# Tuning a nanobody against a Porphyromonas Txe/YoeB toxin

The target is a Txe/YoeB family toxin from Porphyromonas, the toxic half of a bacterial toxin-antitoxin module. The site is mostly helical, with a little adjoining strand.

Target sequence: MSYKILFTKRADREYKDLQRSGMKSVVAKATRLLLEMKDTPRKGGGKPEILRHYLGKEVWSRRLDKKNRMVYEIRDGEIIVLVLSVTGHYDDK

Starting nanobody: QVQLVESGGGLVQAGGSLRLSCAASGFTVSSADMGWYRQAPGKEREFVAAISYEGGTTYYADSVKGRFTISRDNAKNTVYLQMNSLKPEDTAVYYCAVAAGSDVLRGGIVLYWGQGTQVTVSS

The predicted pose of the binder on its target:
């Protein structure tokens, strides 16, 4: 069973910004993790960790580097992984 | 680490042929949607062709249908673009790309871009 990877508008913009900024190692890491998550969205690289403050949703994170985390929702009913952010949960003011 | 390295570009006369190669590392091409895009000077990067990981279904831009063929060789972890009946308007930098699911075809996201290879078609 392979999950379809989808991006929210916010995650799409963030990912394109990473690509344009020349952060090649972060983008390469994200690419590998996203391809893994098609089959194993709950285990693999980047230290997958469930986030419990999202009521009614199954939300996880994986590390991209020291500053960036990929945050995503797993929806088994639709067989999708919805990428919510690639900068992670931190306060930008 | 994920890398895509394109090769096979060059100068060719109109009506000629070229085969582009995209050697991938850090992932298996048969487990990913792979595609080719191109960008002519002063223009936006545009979709050319894609091959899906599911069943190897191929997709082409209208401008290249019948002339270009995308394929993959899983043993070499490589994707190809065979370009026949080349025209001057095919002149561009050609990029190999890894994409996520069917979203590539419906305006989805390219996960990783190659460095590009120049194709120049002279009349």
């Amino acid at each position: 069973m392979s999950y379809k990877i989808l991006f929210t508008k916010r995650a799409d913009r963030e990912y394109k910004d990473l690509q344009r900024s020349g952060m090649k190692s972060v983008v390469a890491k994200a690419t590998r993790l996203l391809l893994e998550m098609k089959d194993t969205p709950r285990k693999g690289g980047g230290k997958p960790e469930i986030l419990r403050h999202y009521l009614g949703k199954e939300v996880w994170s994986r590390r991209l580097d020291k500053k960036n985390r990929m945050v995503y929702e797993i929806r088994d009913g639709e067989i999708i992984v919805l990428v919510l952010s690639v900068t992670g949960h931190y306060d930008d003011k | 680490q994920v890398q895509l390295v394109e090769s096979g570009g060059g100068l060719v006369q109109a009506g000629g042929s070229l085969r582009l190669s995209c050697a991938a590392s850090g992932f298996t091409v048969s487990s990913a949607d792979m595609g080719w895009y191109r960008q002519a000077p002063g223009k936006e990067r545009e979709f050319v062709a894609a091959i899906s990981y599911e069943g190897g279904t191929t997709y082409y831009a209208d401008s290249v249908k019948g002339r270009f063929t995308i394929s993959r060789d899983n043993a070499k972890n490589t994707v190809y673009l065979q370009m026949n009946s080349l025209k001057p308007e095919d002149t561009a930098v050609y990029y190999c790309a890894v994409a996520a699911g069917s979203d590539v075809l419906r305006g989805g996201i390219v996960l990783y871009w190659g460095q590009g290879t120049q194709v120049t078609v002279s009349s």

Numbering runs sequentially along each chain, with no antibody scheme applied. All structures here are models, and every gain or loss in binding is computed rather than measured. Each design adds mutations to the best one so far, the working design.

## The CDR loops along the helical face

Note on S31R with V110P: predicted binding goes down. In CDR1, R31 trades serine's backbone hydrogen bond to target K38 for a salt bridge with target D39. In CDR3, P110 keeps the backbone bond to target Q19. Proline may strain the loop, or the salt bridge may be a poor trade, but the contacts don't settle it.

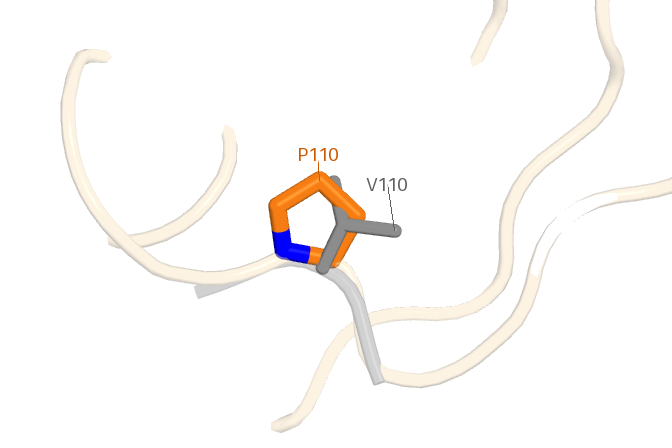
V110P, with no target residue near enough to draw; close-ups show old side chains in gray, new ones in orange and target residues in blue. Each close-up shows one of several predicted models, with close polar atoms joined by dashes; the text follows the consensus of the predictions, so the two can differ.

The binder bearing A32V and D103S is predicted to fall far short of the working design. A32 in CDR1 rests against target L35, while D103 in CDR3 only grazes target K4. The variant has no reliable pose, so crowding by the branched valine is just a guess.

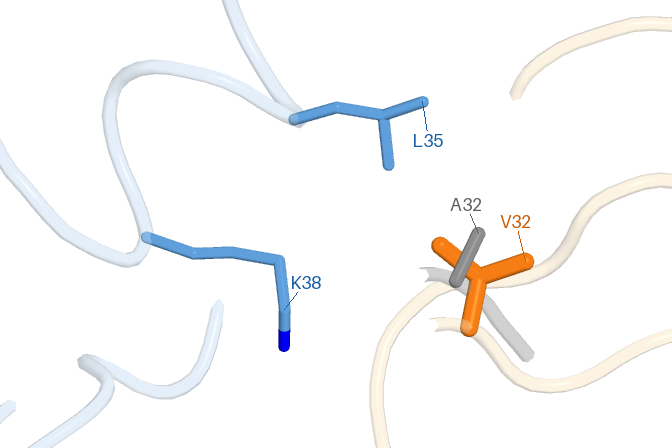
A32V beside target L35 and K38.

For I109S with Y112R, the computed verdict is strongly detrimental. In CDR3, I109 lies against target F7, D12 and Y15, and Y112 covers target V27, A28 and T31. The model cannot place this variant with confidence, plausibly because both patches lose nonpolar cover at once.

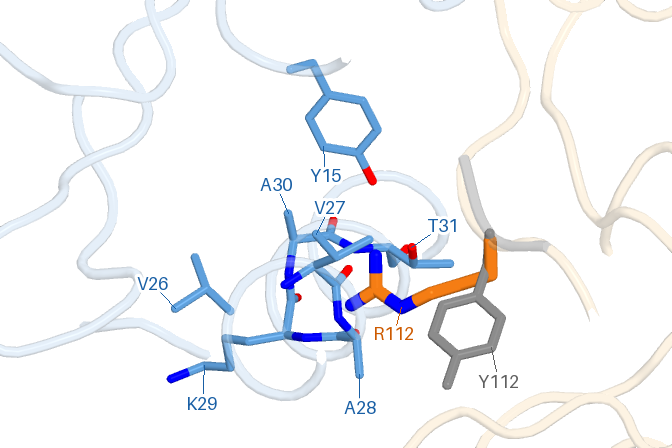
Y112R laid onto the earlier design's pose, with target Y15 and V26 through T31.

With S31N and A99G, predicted binding goes up. N31 keeps the backbone hydrogen bond to target K38, and CDR3 position 99, previously without a steady contact, now brushes target L35. Such small shifts explain little, though glycine may let the loop settle more comfortably. Both mutations enter the working design.

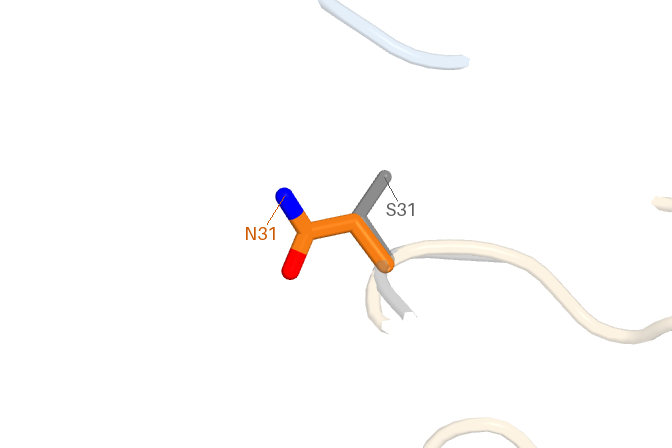
S31N, with no target residue close enough to show.

The binder bearing F27Y and Y112N badly underperforms the working design in the prediction. The CDR1 ring at 27 moves from target L35 to R32, and N112 retains target V27 and T31 but loses A28. Binder N31 gains a hydrogen bond to the target's L35 backbone, apparently too little to repay the lost hydrophobic contact.

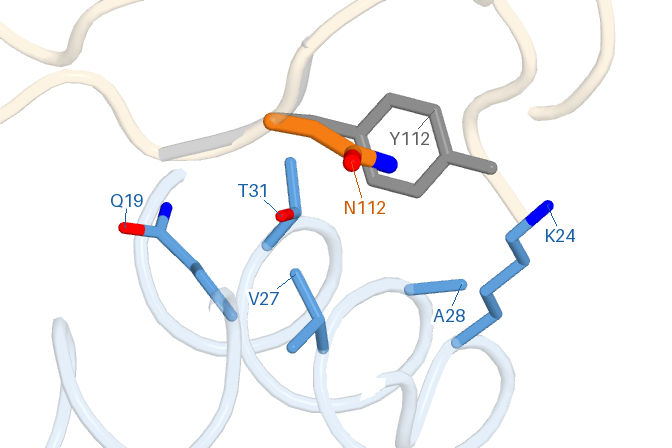
Y112N among target Q19, K24, V27, A28 and T31.

## CDR3 and CDR2 around target I5, L35 and K38

The A100V and S102T variant is computed to be detrimental. V100 meets target I5 just as alanine does, T102 gives up a faint contact with target K4, and binder L111 comes away from target F7. The extra bulk reaches no new partner, and two beta-branched residues may suit this stretch of CDR3 poorly.

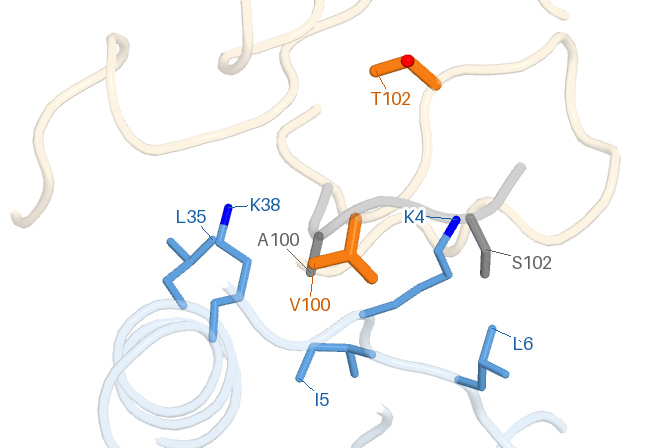
A100V and S102T near target K4, I5, L6, L35 and K38.

Note on V98L with G99I: predicted binding drops sharply. V98 sits against target L35, which G99 only skims, and enlarging both leaves no dependable pose. There may be little spare room between this end of CDR3 and the helix.

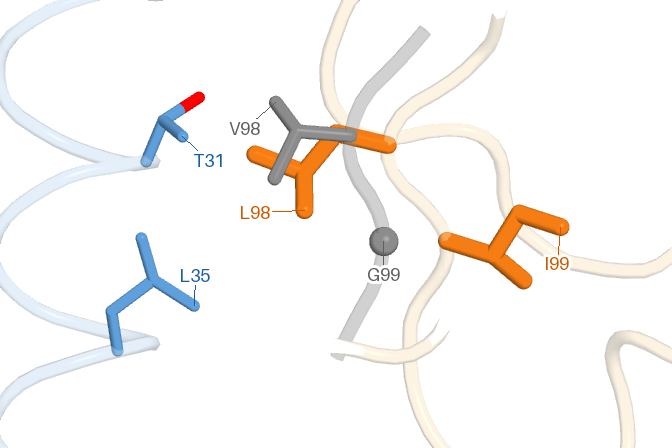
V98L and G99I with target T31 and L35.

The binder bearing Y53W and L111M is expected to do much worse than the working design. In CDR2, W53 stays against target K38 but replaces tyrosine's hydrogen bond to target S2 with simple contact. M111 keeps the backbone bonds to target Y15, Q19 and T31 and still meets T31, L34 and L35, but no longer nestles against F7 and Y15. Flexible methionine may fill this hydrophobic pocket less well than leucine.

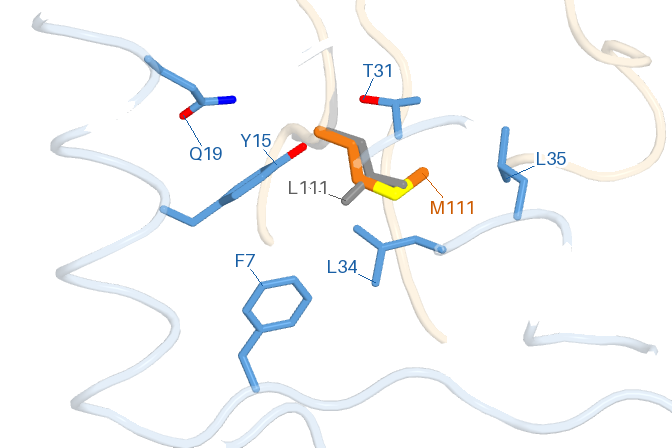
L111M surrounded by target F7, Y15, Q19, T31, L34 and L35.

For N31E with L111G, the modelled verdict is severely detrimental. No trustworthy pose emerges, so the fate of the backbone bond from binder 31 to target K38 is unknown. Glycine removes the whole side chain that fills the pocket at 111, making it the likelier culprit.

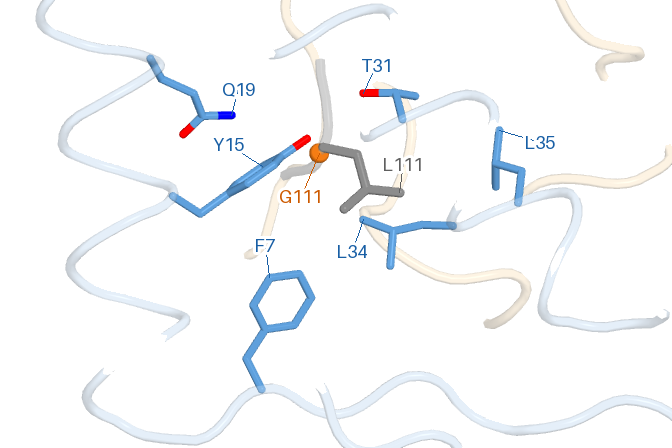
L111G overlaid on the earlier design's pose, with target F7, Y15, Q19, T31, L34 and L35.

With Y53E and A100L, predicted binding rises. E53 gives up the hydrogen bond to target S2 and forms a salt bridge with target K38, a natural partner for an acid. L100 brings a larger hydrophobic side chain to target I5, while binder L111 loses touch with target F7. Either mutation could account for the gain, and both are carried forward.

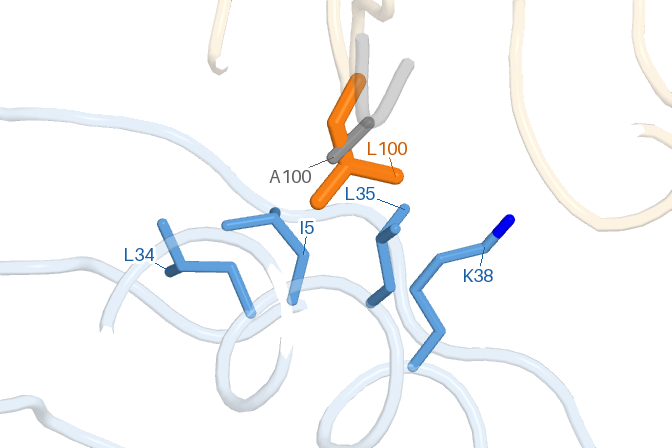
A100L beside target I5, L34, L35 and K38.

## The central pocket and the target D12 edge

The binder bearing F27M and L111Y is predicted to trail the working design by a wide margin. F27 normally leans on target L35, and L111 fits among target Y15, T31, L34 and L35. With a flexible chain replacing the ring and a bulky ring replacing the leucine, the pose is too uncertain to show which matters more.

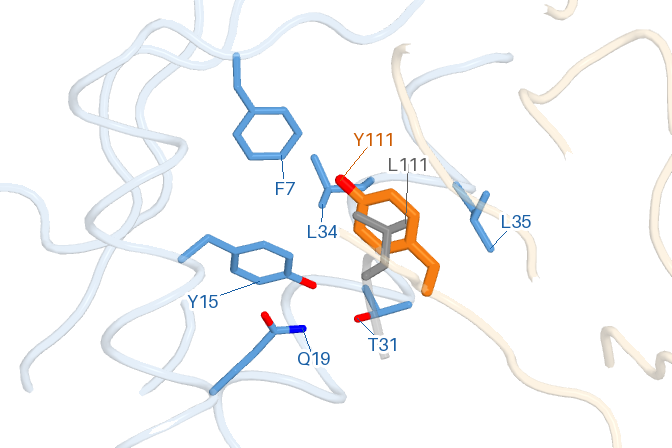
L111Y with target F7, Y15, Q19, T31, L34 and L35.

The V104R and I109R variant is computed to be beneficial. V104 has no steady partner, whereas R104 lies along target F7 and forms a salt bridge with target D12. R109 leaves F7 and also pairs with D12, while binder L111 loses contact with target L35. Arginine seems well suited here, offering a long aliphatic stem for the ring and a positive tip for the acid. Both mutations join the working design.

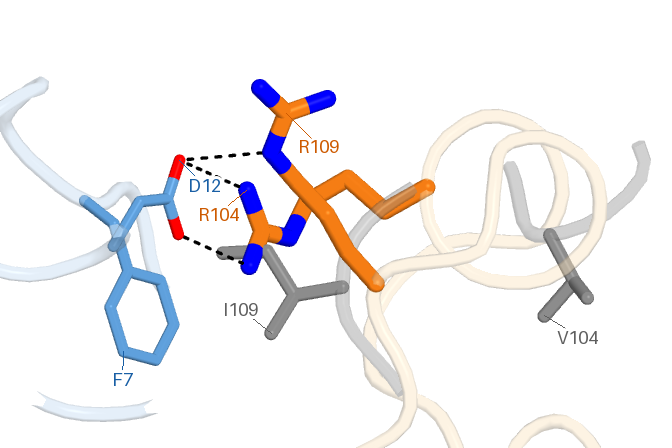
I109R and V104R with target F7 and D12.

Note on E53F with Y112R: predicted binding falls steeply. F53 cannot form the salt bridge and hardly reaches target K38. R112 loses target V27 and only grazes A28 and T31. Binder Q1 and V2 also leave target A28, and binder A32 leaves target L35, suggesting a broader loosening.

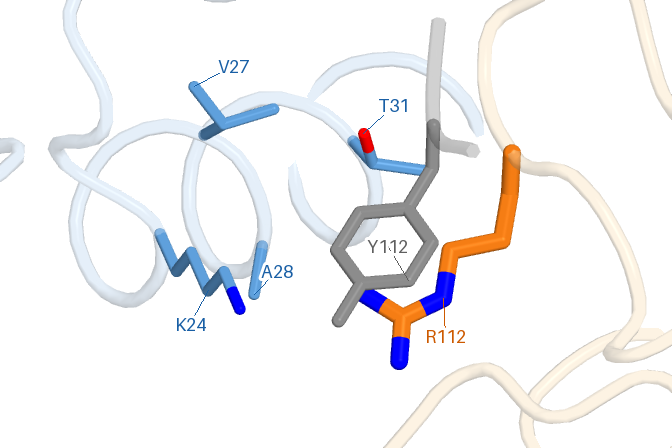
Y112R near target K24, V27, A28 and T31.

## Contacts along the helix and at its flanks

The binder bearing F27T and L100F comes out far behind the working design in the prediction. T27 still touches target L35, and F100 meets the same target residues that L100 now does: I5, L34, L35 and K38. Elsewhere, binder Q1 loses target A28, binder A32 loses L35, and R109 replaces R104 against target F7. The same partners with different shapes may make a poorer fit.

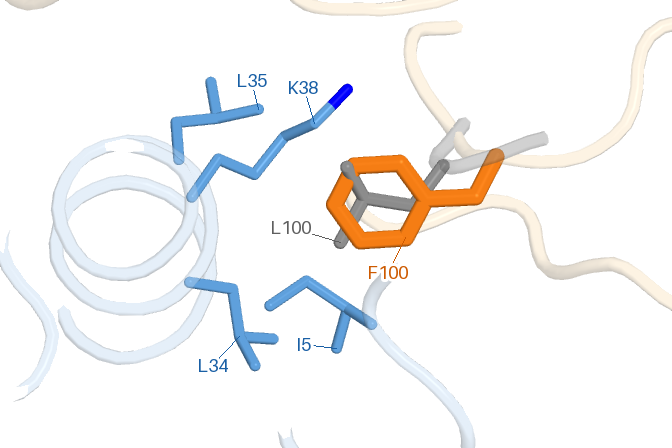
L100F among target I5, L34, L35 and K38.

For R104T with Y112H, the computed verdict is heavily detrimental. T104 loses both target F7 and the D12 salt bridge, though R109 picks up F7. The smaller H112 ring keeps target A28 and T31 but misses V27. Binder Q1 and L100 also slip off target A28 and L35, respectively, so the cost is probably spread across the interface.

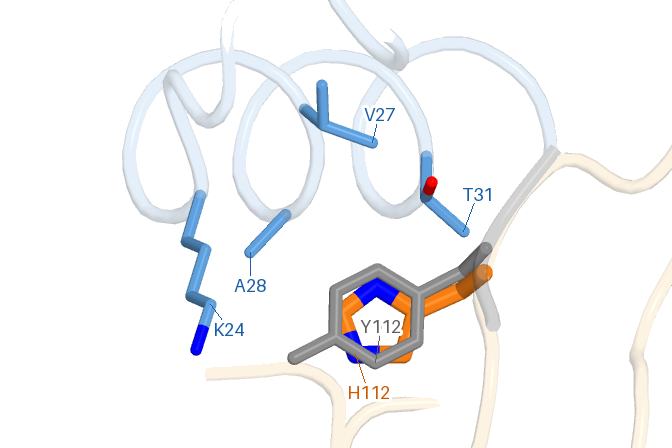
Y112H beside target K24, V27, A28 and T31.

With F27N and R109L, predicted binding goes far down. N27 makes no lasting contact, and L109 touches target F7, D12 and Y15 but cannot form a salt bridge. The pose shifts: binder L111 and Y112 move onto target L35, while framework Q1 and V2 leave target A28 and V2 also leaves T31. The new nonpolar contacts apparently don't make up for these losses.

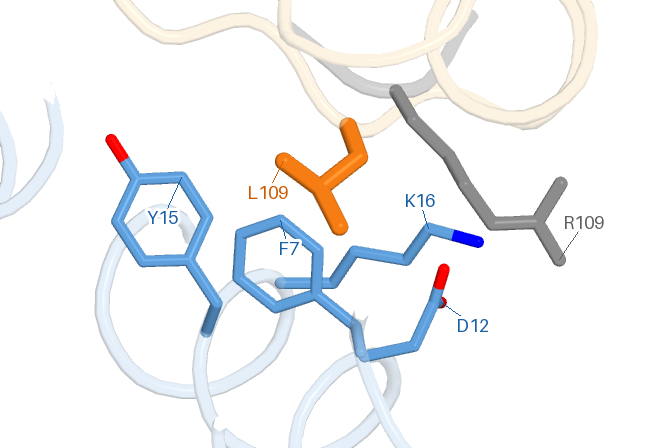
R109L with target F7, D12, Y15 and K16.

The binder bearing L111Y and Y112F is modelled as much weaker than the working design. Y111 keeps leucine's contacts and backbone bonds and adds target F7, while F112 keeps all of tyrosine's partners. However, binder A32 loses target L35 and R104 loses its salt bridge to target D12. The larger residue at 111 may displace its neighbors, though the missing hydroxyl at 112 could also matter.

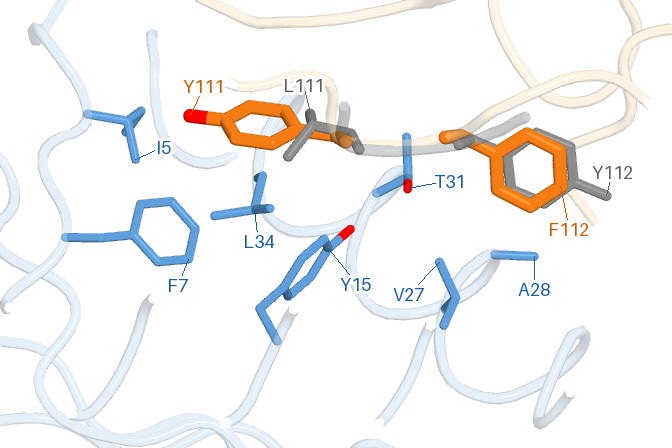
L111Y and Y112F with target I5, F7, Y15, V27, A28, T31 and L34.

The E53S and V110T variant is computed to be strongly detrimental. Short, neutral S53 loses the salt bridge and scarcely meets target K38, while T110 preserves the backbone bond to target Q19. Binder L111 regains target L35, but L100 loses target L34 and R104 leaves both target F7 and D12. Weaker charge pairing on both flanks is a plausible cause.

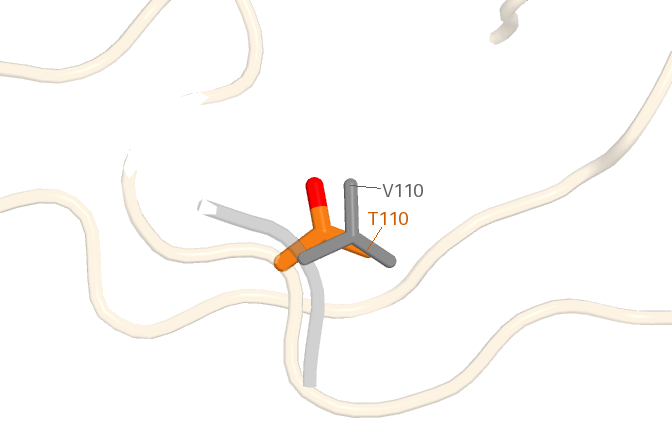
V110T, with no target residue within drawing distance.

Note on F27I with L100I: predicted binding drops a long way. I27 still meets target L35, but I100 keeps only target I5 and L35, losing L34 and K38. R104 again leaves target F7 and D12, although R109 gains F7 and L111 gains L35. Isoleucine branches closer to the backbone than leucine, which may explain its shorter reach.

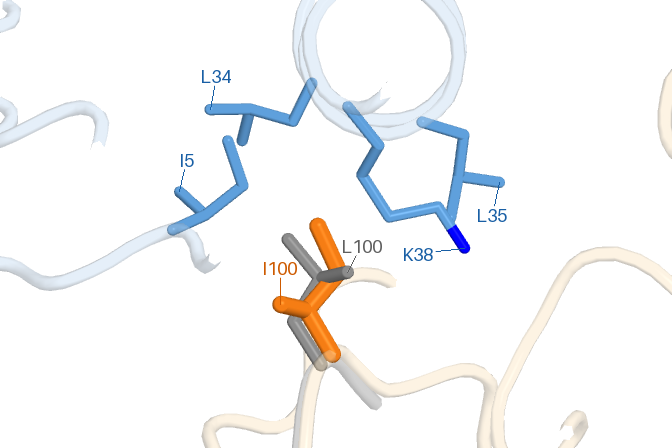
L100I near target I5, L34, L35 and K38.

## What this target wants from a binder

The best design overall carries S31N, Y53E, A99G, A100L, V104R and I109R. It is predicted to bind far better than the starting nanobody, with a confidently modelled interface.

Final sequence: QVQLVESGGGLVQAGGSLRLSCAASGFTVSNADMGWYRQAPGKEREFVAAISEEGGTTYYADSVKGRFTISRDNAKNTVYLQMNSLKPEDTAVYYCAVGLGSDRLRGGRVLYWGQGTQVTVSS

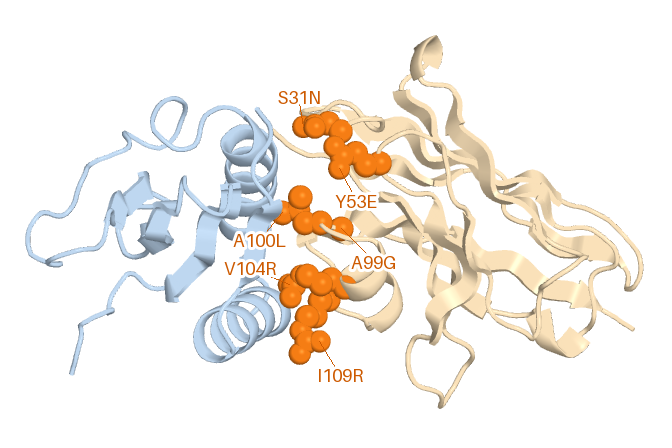
The final complex, with the target in pale blue, the binder in pale orange and side chains that differ from the start as orange spheres.

Because the mutations come in pairs, individual preferences are inferences. The predictions favor a hydrophobic center with well-matched shapes: binder L111 against target Y15, T31 and L34, Y112 over target V27, A28 and T31, F27 on target L35, and L100 across target I5, L34, L35 and K38. Backbone hydrogen bonds from binder 110 and 111 to target Y15, Q19 and T31 help seat CDR3, and framework Q1 and V2 add contact around target A28.

On the flanks, the models favor complementary charge: glutamate at binder 53 for target K38, and arginines at 104 and 109 for target D12. Binder N31 also hydrogen bonds with K38.

The predictions argue against adding bulk at binder 32, 98 and 99, giving up the flanking salt bridges, or replacing F27, L111 or Y112. Every design that alters any of those three residues is computed to be far worse, even when the substitution looks conservative.